Mutating a nanobody against a thioredoxin family protein

The target is a thioredoxin family protein from Actinomycetes.

Target sequence: MTRQRRQIILLTQADCALCDHAKRVLVRVAADHPLAVEEIGLDTPAGRDLAVRHGVLFAPGVLLDGTPFGYGRLSEKKLRKALTRHAPPRTHE

Starting nanobody, numbered sequentially rather than by an antibody scheme: QVQLQESGGGLVQAGGSLRLSCAASGSDISRATMGWYRQAPGKQREFVAISLSFGGGAAGSVKGRFTISRDNAKNTVYLQMNSLEPEDTAVYYCNVFVRLQDYWGQGTQVTVSA

Predicted complex (target, then binder):
Amino acid sequence: MTRQRRQIILLTQADCALCDHAKRVLVRVAADHPLAVEEIGLDTPAGRDLAVRHGVLFAPGVLLDGTPFGYGRLSEKKLRKALTRHAPPRTHE
Amino acid sequence: QVQLQESGGGLVQAGGSLRLSCAASGSDISRATMGWYRQAPGKQREFVAISLSFGGGAAGSVKGRFTISRDNAKNTVYLQMNSLEPEDTAVYYCNVFVRLQDYWGQGTQVTVSA
């Protein structure tokens, strides 16, 4: 049975140890949960806009299915819990 | 517009190998997740494998037999399928998540005969 793959936007910057940590967390989680991750740099217009819109104060920022999940140090435990919970239906578009 | 073109499918005997390719155009996949899914007749589309842009990934029920890889210079993702079984018969679809959207290829048929 195919589970709906969850979508992560990872907002990053260069020379960012917490971004490297987040990537390691995402690698581990992706082994057990279908994830699509797009990395977007905070040095790009799109990345800056997303950070402002979602209140991301410093790298890395994480959006889960289009809504802010957190920023700074990514907790694997918190992420896995969010991925297993029932979420409100997502609208198309 | 992002477009995905799969190739490499075909007929193969059980125990054999195939390598699927998926070439992307219209966007750079170097920062995106690419994946492979499959759908057998009468079944729902099934997760096969994904590859994150920064390393790592996952494989479903095919773990150990199928390997996903990518070549960012060619904007292409591959699925190496080894030790094929008749149960692997399906249409295989390439997927990319980029520009905040999912894009899908039209699929390539893989048929594994006993």

All structures and binding effects described here are computed predictions, not laboratory measurements.

The starting nanobody is our first parent sequence, the best design so far. In its CDR3, Phe97 lies against target Gln7, Ile9 and Ala36 through Glu38, while Asp102 forms a salt bridge with target Arg5 and a hydrogen bond with Gln7. Does Phe97His + Asp102Asn cost us anything in binding?

Result: Yes, predicted binding falls, and the parent sequence stays. His97 keeps only target Ala36, and Asn102 hydrogen-bonds to Arg5. Losing the negative charge opposite that arginine may contribute.

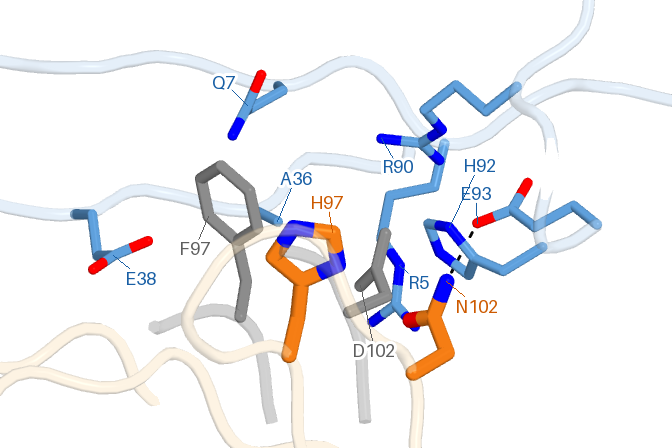
Phe97His + Asp102Asn, with old side chains in gray, new ones in orange, and target residues including Arg5, Gln7 and Ala36 in blue. In every panel, a dashed line is a polar contact in that particular model; a bond that most other predictions lack is treated as absent in the text.

Binder Phe54, in CDR2, rests on target Lys23, Leu26, Val27 and Val37, and binder Asn95 hydrogen-bonds to target Arg5. What is the net effect of Phe54Leu + Asn95Val?

Result: A large predicted loss, with no reliable placement of the binder. Leucine offers less surface and valine's side chain cannot hydrogen-bond, so either could be responsible.

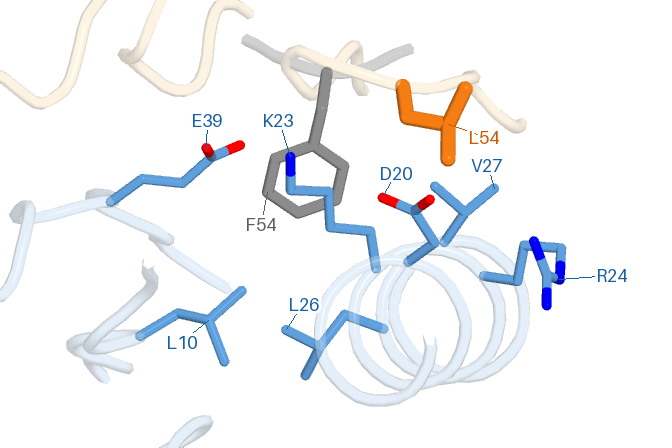
Phe54Leu beside target Lys23, Leu26 and Val27.

The CDR2 residues Gly55 and Gly56 only graze target Val27. Is Gly55Gln + Gly56Glu likely to harm binding?

Result: Yes, severe harm is predicted, and no convincing complex forms. The loop may need glycine's flexibility or small size to fit against the target helix.

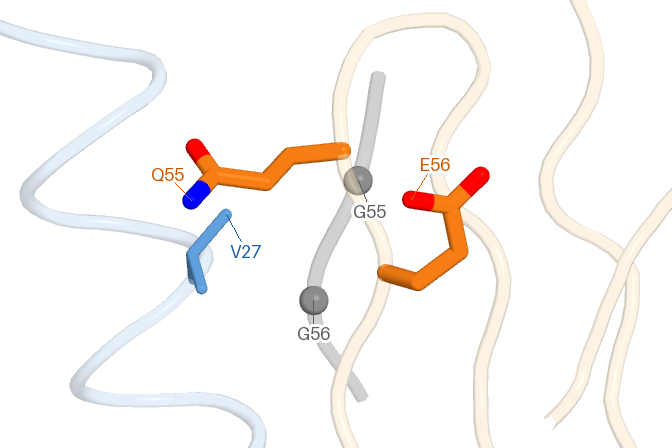
Gly55Gln + Gly56Glu beside target Val27.

Binder Leu52 contacts target Val27, Ala30 and Val37, binder Ala58 meets target Ala31, and binder Asp102 pairs with target Arg5. Is binding up, down or flat after Leu52Val + Ala58Val + Asp102Tyr?

Result: Far down in the prediction, which finds no dependable binding position. Altered CDR2 packing and removal of the charge pair are both plausible causes.

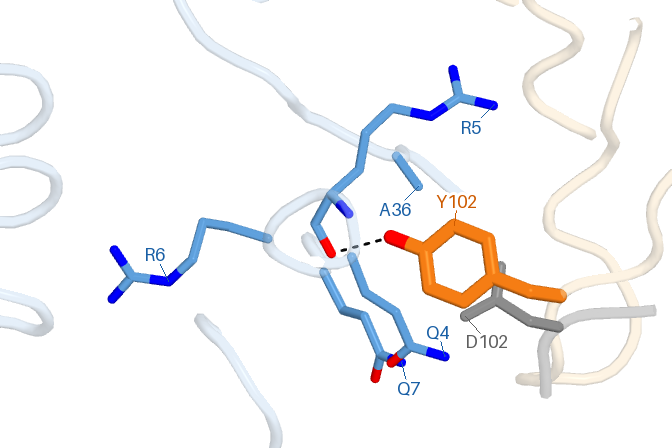
Asp102Tyr near target Arg5, Gln7 and Ala36.

Binder Ala32 brushes target Val37, binder Ser53 has no steady contact, and binder Ala58 sits against target Ala31. Does Ala32Ile + Ser53Arg + Ala58Glu cost us any binding?

Result: Yes, a great deal of predicted binding is lost. Three larger side chains may crowd the loops, but the complex is too uncertain to show this.

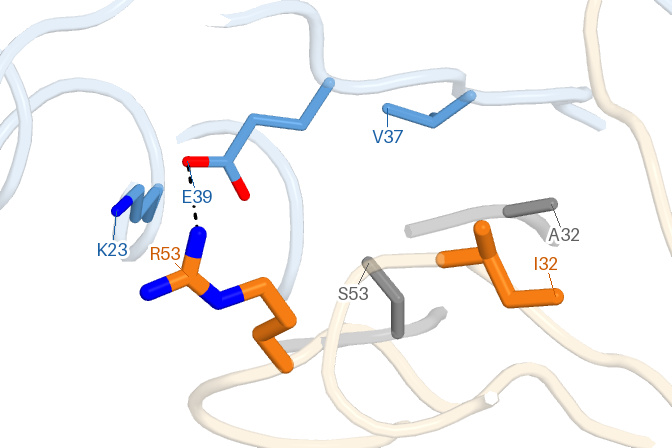
Ala32Ile + Ser53Arg with target Lys23, Val37 and Glu39.

In CDR3, Val98 lightly touches target Glu38, to which binder Arg99 makes a backbone hydrogen bond. What is the net effect of Val98Tyr + Arg99Asn?

Result: A net loss in predicted binding. Both contacts survive, so they do not explain it. Elsewhere, framework Tyr37 loses its hydrogen bond to target Arg5, which may matter.

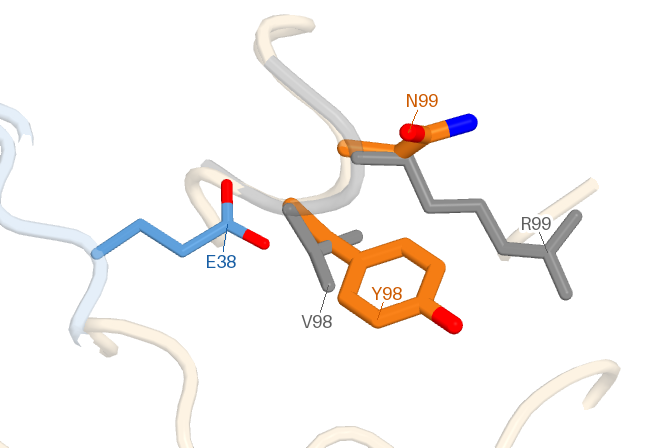
Val98Tyr + Arg99Asn beside target Glu38.

Binder Arg31, in CDR1, lies against target Glu39 and bonds to it backbone to backbone, while binder Leu52 covers target Val27, Ala30 and Val37. Is Arg31Pro + Leu52Arg likely to be harmful?

Result: No, it is predicted to be about neutral, and the parent sequence stays. Pro31 keeps both interactions. Arg52 leaves the helix but retains target Val37 and hydrogen-bonds to the backbone of Leu35, while binder Ser53 gains a bond to target Glu39. These polar contacts may offset the lost packing.

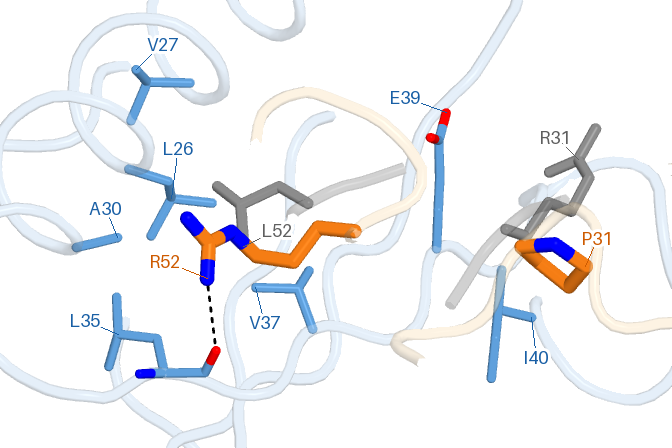
Arg31Pro + Leu52Arg with target Leu35, Val37 and Glu39.

Binder Asp28 has no steady contact, binder Arg31 pairs with target Glu39, and binder Phe97 spans the target strands carrying Gln7 and Ala36. Up, down or flat: binding after Asp28Ser + Arg31Lys + Phe97Asn?

Result: Up, by prediction, and this mutant becomes the parent sequence. Ser28 makes no steady contact, Lys31 skims target Val37, and Asn97 keeps only Ala36. However, binder Phe47, Leu52 and Phe54 gain target Ala31, Leu26 and Leu10, respectively. The CDR2 side may sit better, although the last two contacts also appear in mutants that fare worse.

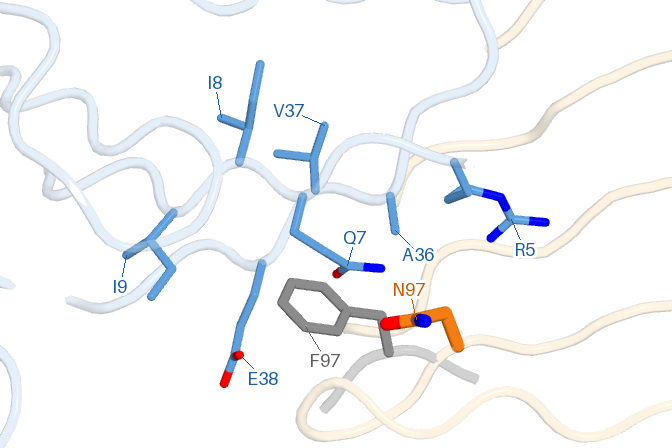
Phe97Asn with target Arg5, Gln7, Ile9 and Ala36.

Binder Leu52 now nestles among target Leu26, Val27, Ala30 and Val37, while binder Ala58 just reaches target Ala31. Does Leu52Phe + Ala58Phe cost us anything?

Result: Yes, predicted binding drops sharply. Phe52 loses target Leu26, Phe58 adds no real packing, and binder Phe54 loses target Leu10. The rings may be too bulky for a close fit, despite being hydrophobic.

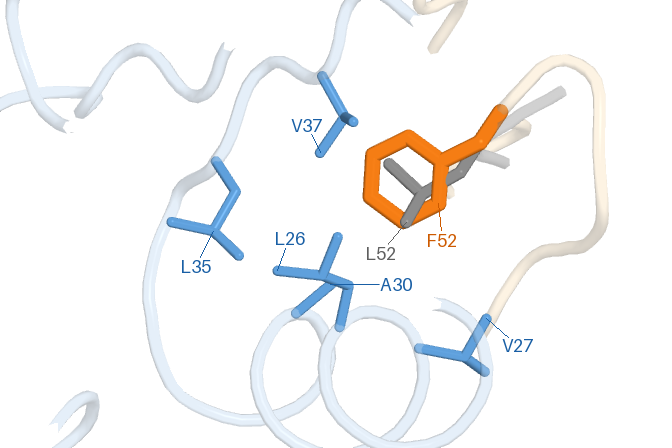
Leu52Phe among target Leu26, Val27, Ala30 and Val37.

Binder Thr33, in CDR1, touches target Ala36 and hydrogen-bonds to the backbone of Val37. Binder Asn97 also touches Ala36. What is the net effect of Thr33Val + Asn97Tyr?

Result: A predicted net loss. Tyr97 contacts target Arg5 and Ala36 and bonds to Gln7, but Val33 makes only glancing contacts. Valine has roughly threonine's shape without its hydroxyl, so the missing bond to the strand is a plausible cause.

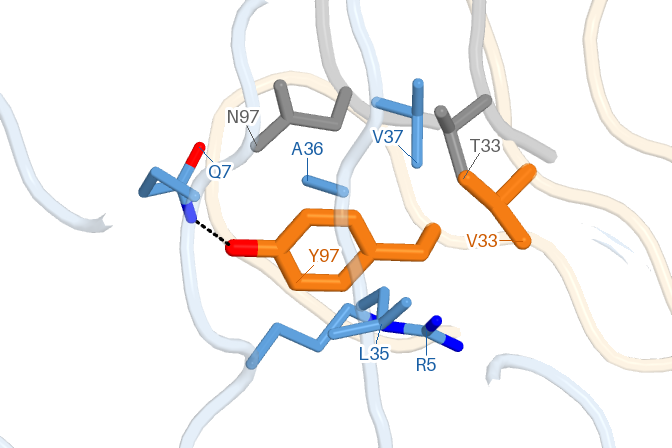
Thr33Val + Asn97Tyr with target Arg5, Gln7, Ala36 and Val37.

Binder Lys31 skims target Val37, and binder Asn97 rests on target Ala36. Is Lys31Gly + Asn97Met likely to be harmful?

Result: Yes, the expected harm is large, and the binder cannot be placed with confidence. Glycine might loosen CDR1, or methionine might fit poorly, but there are no contacts to judge by.

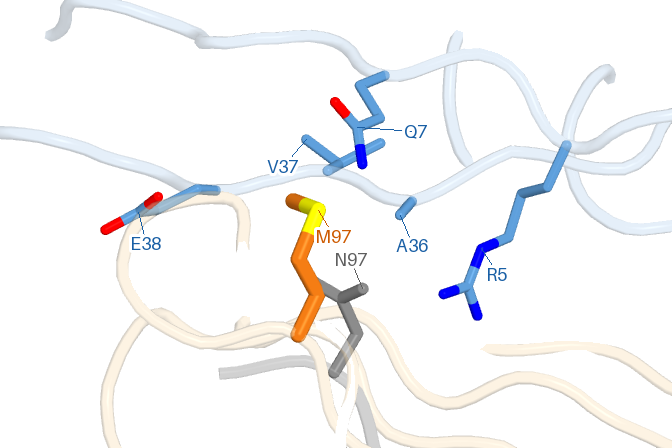
Asn97Met near target Arg5, Gln7 and Ala36.

Binder Gly55 and Ala59 make faint contact with target Val27 and Ala31, respectively. Is binding up, down or flat after Gly55Leu + Ala59Ser?

Result: Far down, with no trustworthy complex predicted. Both mutants replacing Gly55 end this way, suggesting the loop needs glycine there, though neither changes it alone.

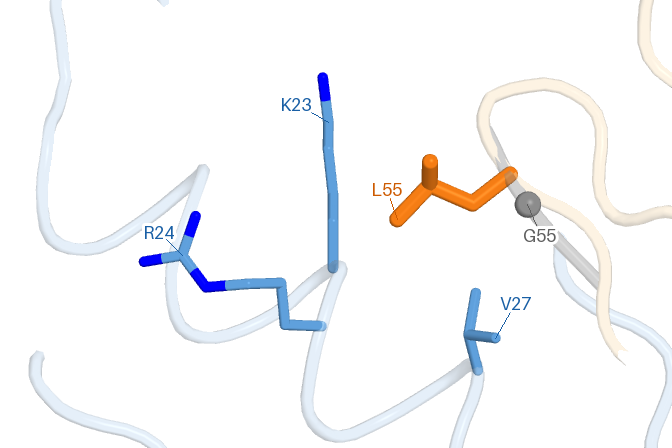
Gly55Leu beside target Lys23, Arg24 and Val27.

Binder Phe54 contacts target Leu10, Lys23, Leu26, Val27 and Val37, while binder Ala58 grazes target Ala31. Does Phe54Tyr + Ala58Val cost us any binding?

Result: Yes, predicted binding declines. Tyr54 holds only target Lys23 and Val27, Val58 adds nothing, and binder Leu52 loses target Ala30. A hydroxyl probably suits the nonpolar patch between helix and strands poorly.

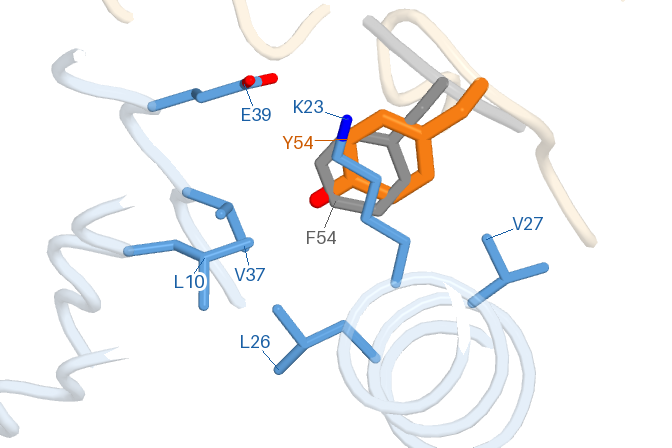
Phe54Tyr among target Leu10, Lys23, Leu26, Val27 and Val37.

Neither Met34 in CDR1 nor Val98 in CDR3 steadily touches the target. What is the net effect of Met34Val + Val98Leu?

Result: A predicted net gain, and both mutations join the parent sequence. The new residues also lack steady contacts, but binder Phe47 gains target Pro34 and binder Ile50 gains target Leu35. The benefit is presumably indirect, perhaps through how the loops are supported.

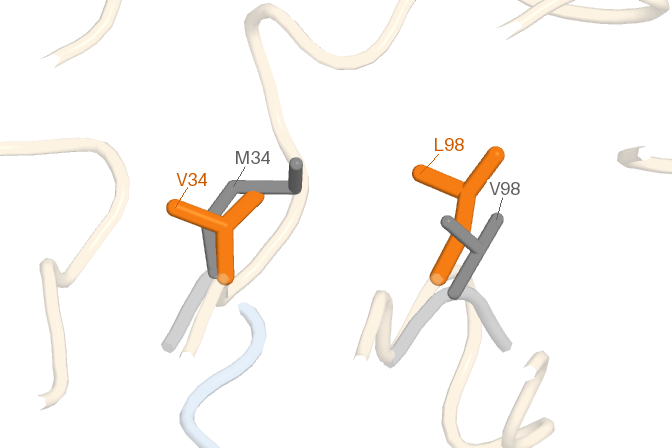
Met34Val + Val98Leu, with no target residue near enough to draw.

Gly57 in CDR2 and Gln101 in CDR3 have no steady target partners. Up, down or flat: binding after Gly57Asn + Gln101Ala?

Result: Predicted binding goes up, and both mutations are carried forward. Asn57 hydrogen-bonds to the backbone of target Val27 and rests on Ala31, while Ala101 makes no steady contact. The new hold on the helix is the likelier explanation. The contacts just gained with target Pro34 and Leu35 disappear, so they seem dispensable.

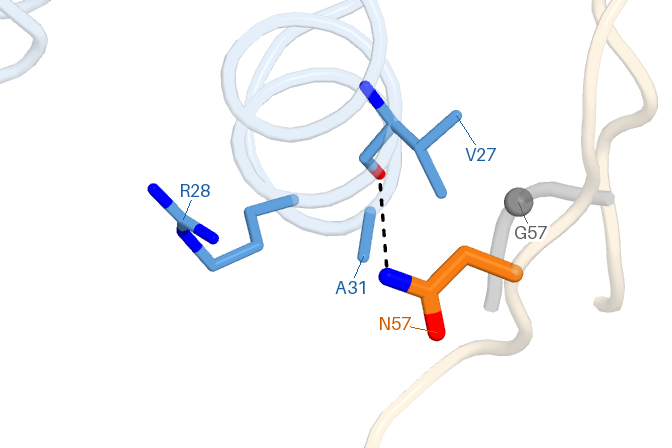
Gly57Asn beside target Val27, Arg28 and Ala31.

Binder Leu52 bridges target Leu26, Val27, Ala30 and Val37, and binder Asn57 holds target Val27 and Ala31. Does Leu52Val + Asn57Val cost us anything?

Result: Yes, the predicted cost is large. Val52 reaches only target Val37, and Val57 touches Ala30 and Ala31 without a hydrogen bond. Valine seems too short at 52 and lacks the bonding amide at 57.

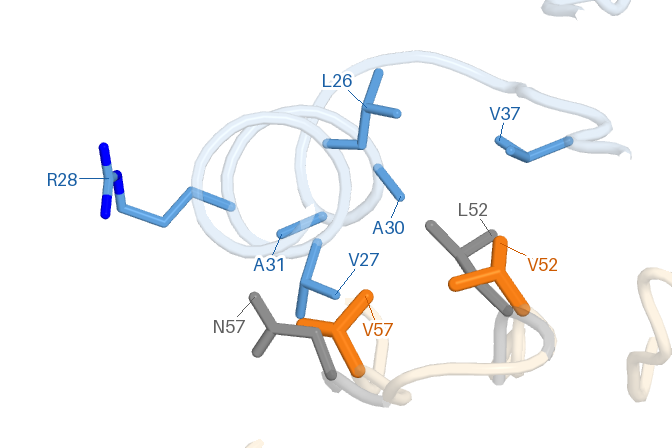
Leu52Val + Asn57Val with target Val27, Ala30, Ala31 and Val37.

Binder Asn57 bonds to the target backbone at Val27, and binder Asn97 now lies against target Arg5 and Ala36. What is the net effect of Asn57Glu + Asn97Ser?

Result: A net loss in modelled binding. Both new residues make only light contact. Glutamate cannot donate a hydrogen bond to a backbone carbonyl, and serine may be too small to fill its site.

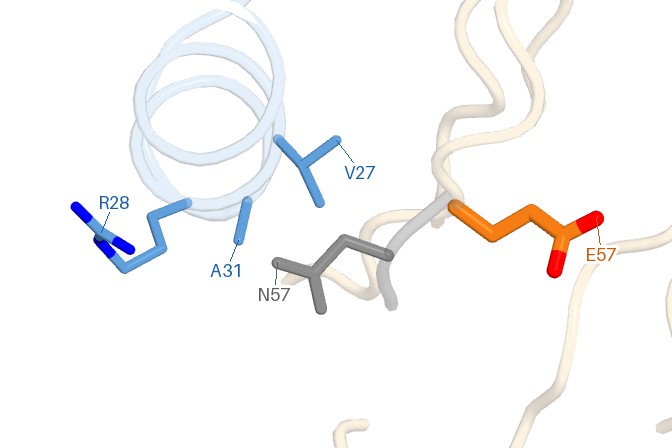
Asn57Glu beside target Val27, Arg28 and Ala31.

Binder Thr33 holds target Ala36 and Val37, binder Phe54 fills the patch around target Leu26, and binder Asp102 pairs with target Arg5. Is Thr33Gly + Phe54Leu + Asp102His likely to be harmful?

Result: Yes, it is predicted to be very harmful, and the binder shifts. Gly33 bonds backbone to backbone with target Val37, Leu54 touches only target Asp20 and Lys23, and His102 trades the salt bridge for a hydrogen bond to target Gln7. Weakening several anchors together probably explains the drop.

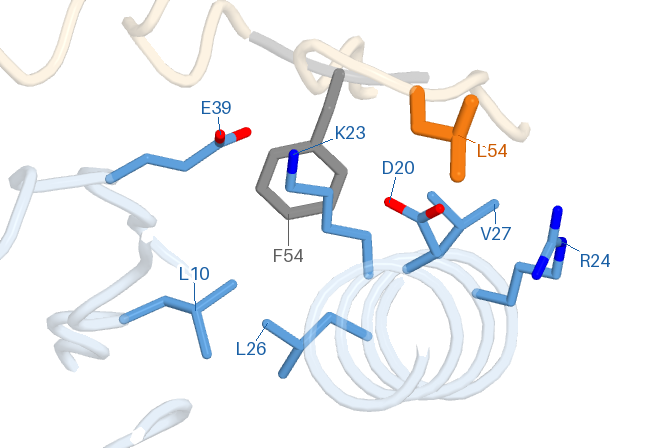
Phe54Leu with target Asp20, Lys23, Leu26 and Val27.

Binder Thr33 touches target Ala36 and bonds to the backbone of Val37, while binder Ala58 brushes target Ala31. Is binding up, down or flat after Thr33Met + Ala58Asn?

Result: Down, as predicted for the pair together. Met33 contacts target Arg5, Leu35 and Ala36 but loses the hydrogen bond. Asn58 meets target Ala31 and bonds to the backbone of Val27, yet binder Asn57 loses its own bond there, and binder Leu52 and Phe54 lose some helix packing. The new contacts appear to displace useful ones.

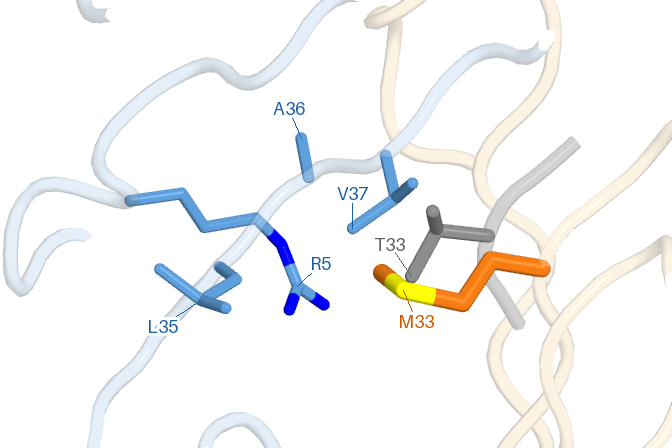
Thr33Met with target Arg5, Leu35, Ala36 and Val37.

The best design overall carries Asp28Ser + Arg31Lys + Met34Val + Gly57Asn + Phe97Asn + Val98Leu + Gln101Ala. It is predicted to bind far better than the start, with a confidently modelled interface.

Final sequence: QVQLQESGGGLVQAGGSLRLSCAASGSSISKATVGWYRQAPGKQREFVAISLSFGGNAAGSVKGRFTISRDNAKNTVYLQMNSLEPEDTAVYYCNVNLRLADYWGQGTQVTVSA

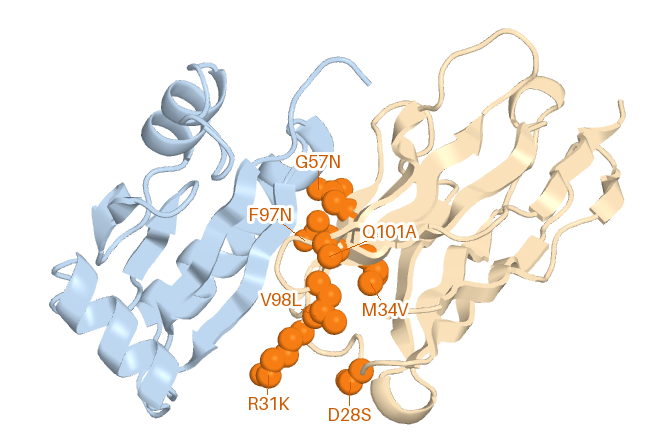
The final complex, with the target in pale blue, the binder in pale orange and the mutated side chains as orange spheres.

The predictions favor a binder that covers the target's nonpolar patch at Leu10, Leu26, Val27, Ala30 and Val37 with phenylalanine at 54 and leucine at 52, flanked by binder Phe47 and Ile50. Around it, they favor compact polar binder residues: Thr33 and Asn57 bonding to the target backbone, and Asn95, Asn97 and negatively charged Asp102 gathered at target Arg5.

They disfavor replacing the binder's glycines at 55 and 56, enlarging Ala58, putting valine or phenylalanine at 52, putting leucine or tyrosine at 54, and giving up the hydroxyl at 33, the amide at 57 or the charge at 102. Because every mutant combines mutations, each of these preferences remains an inference.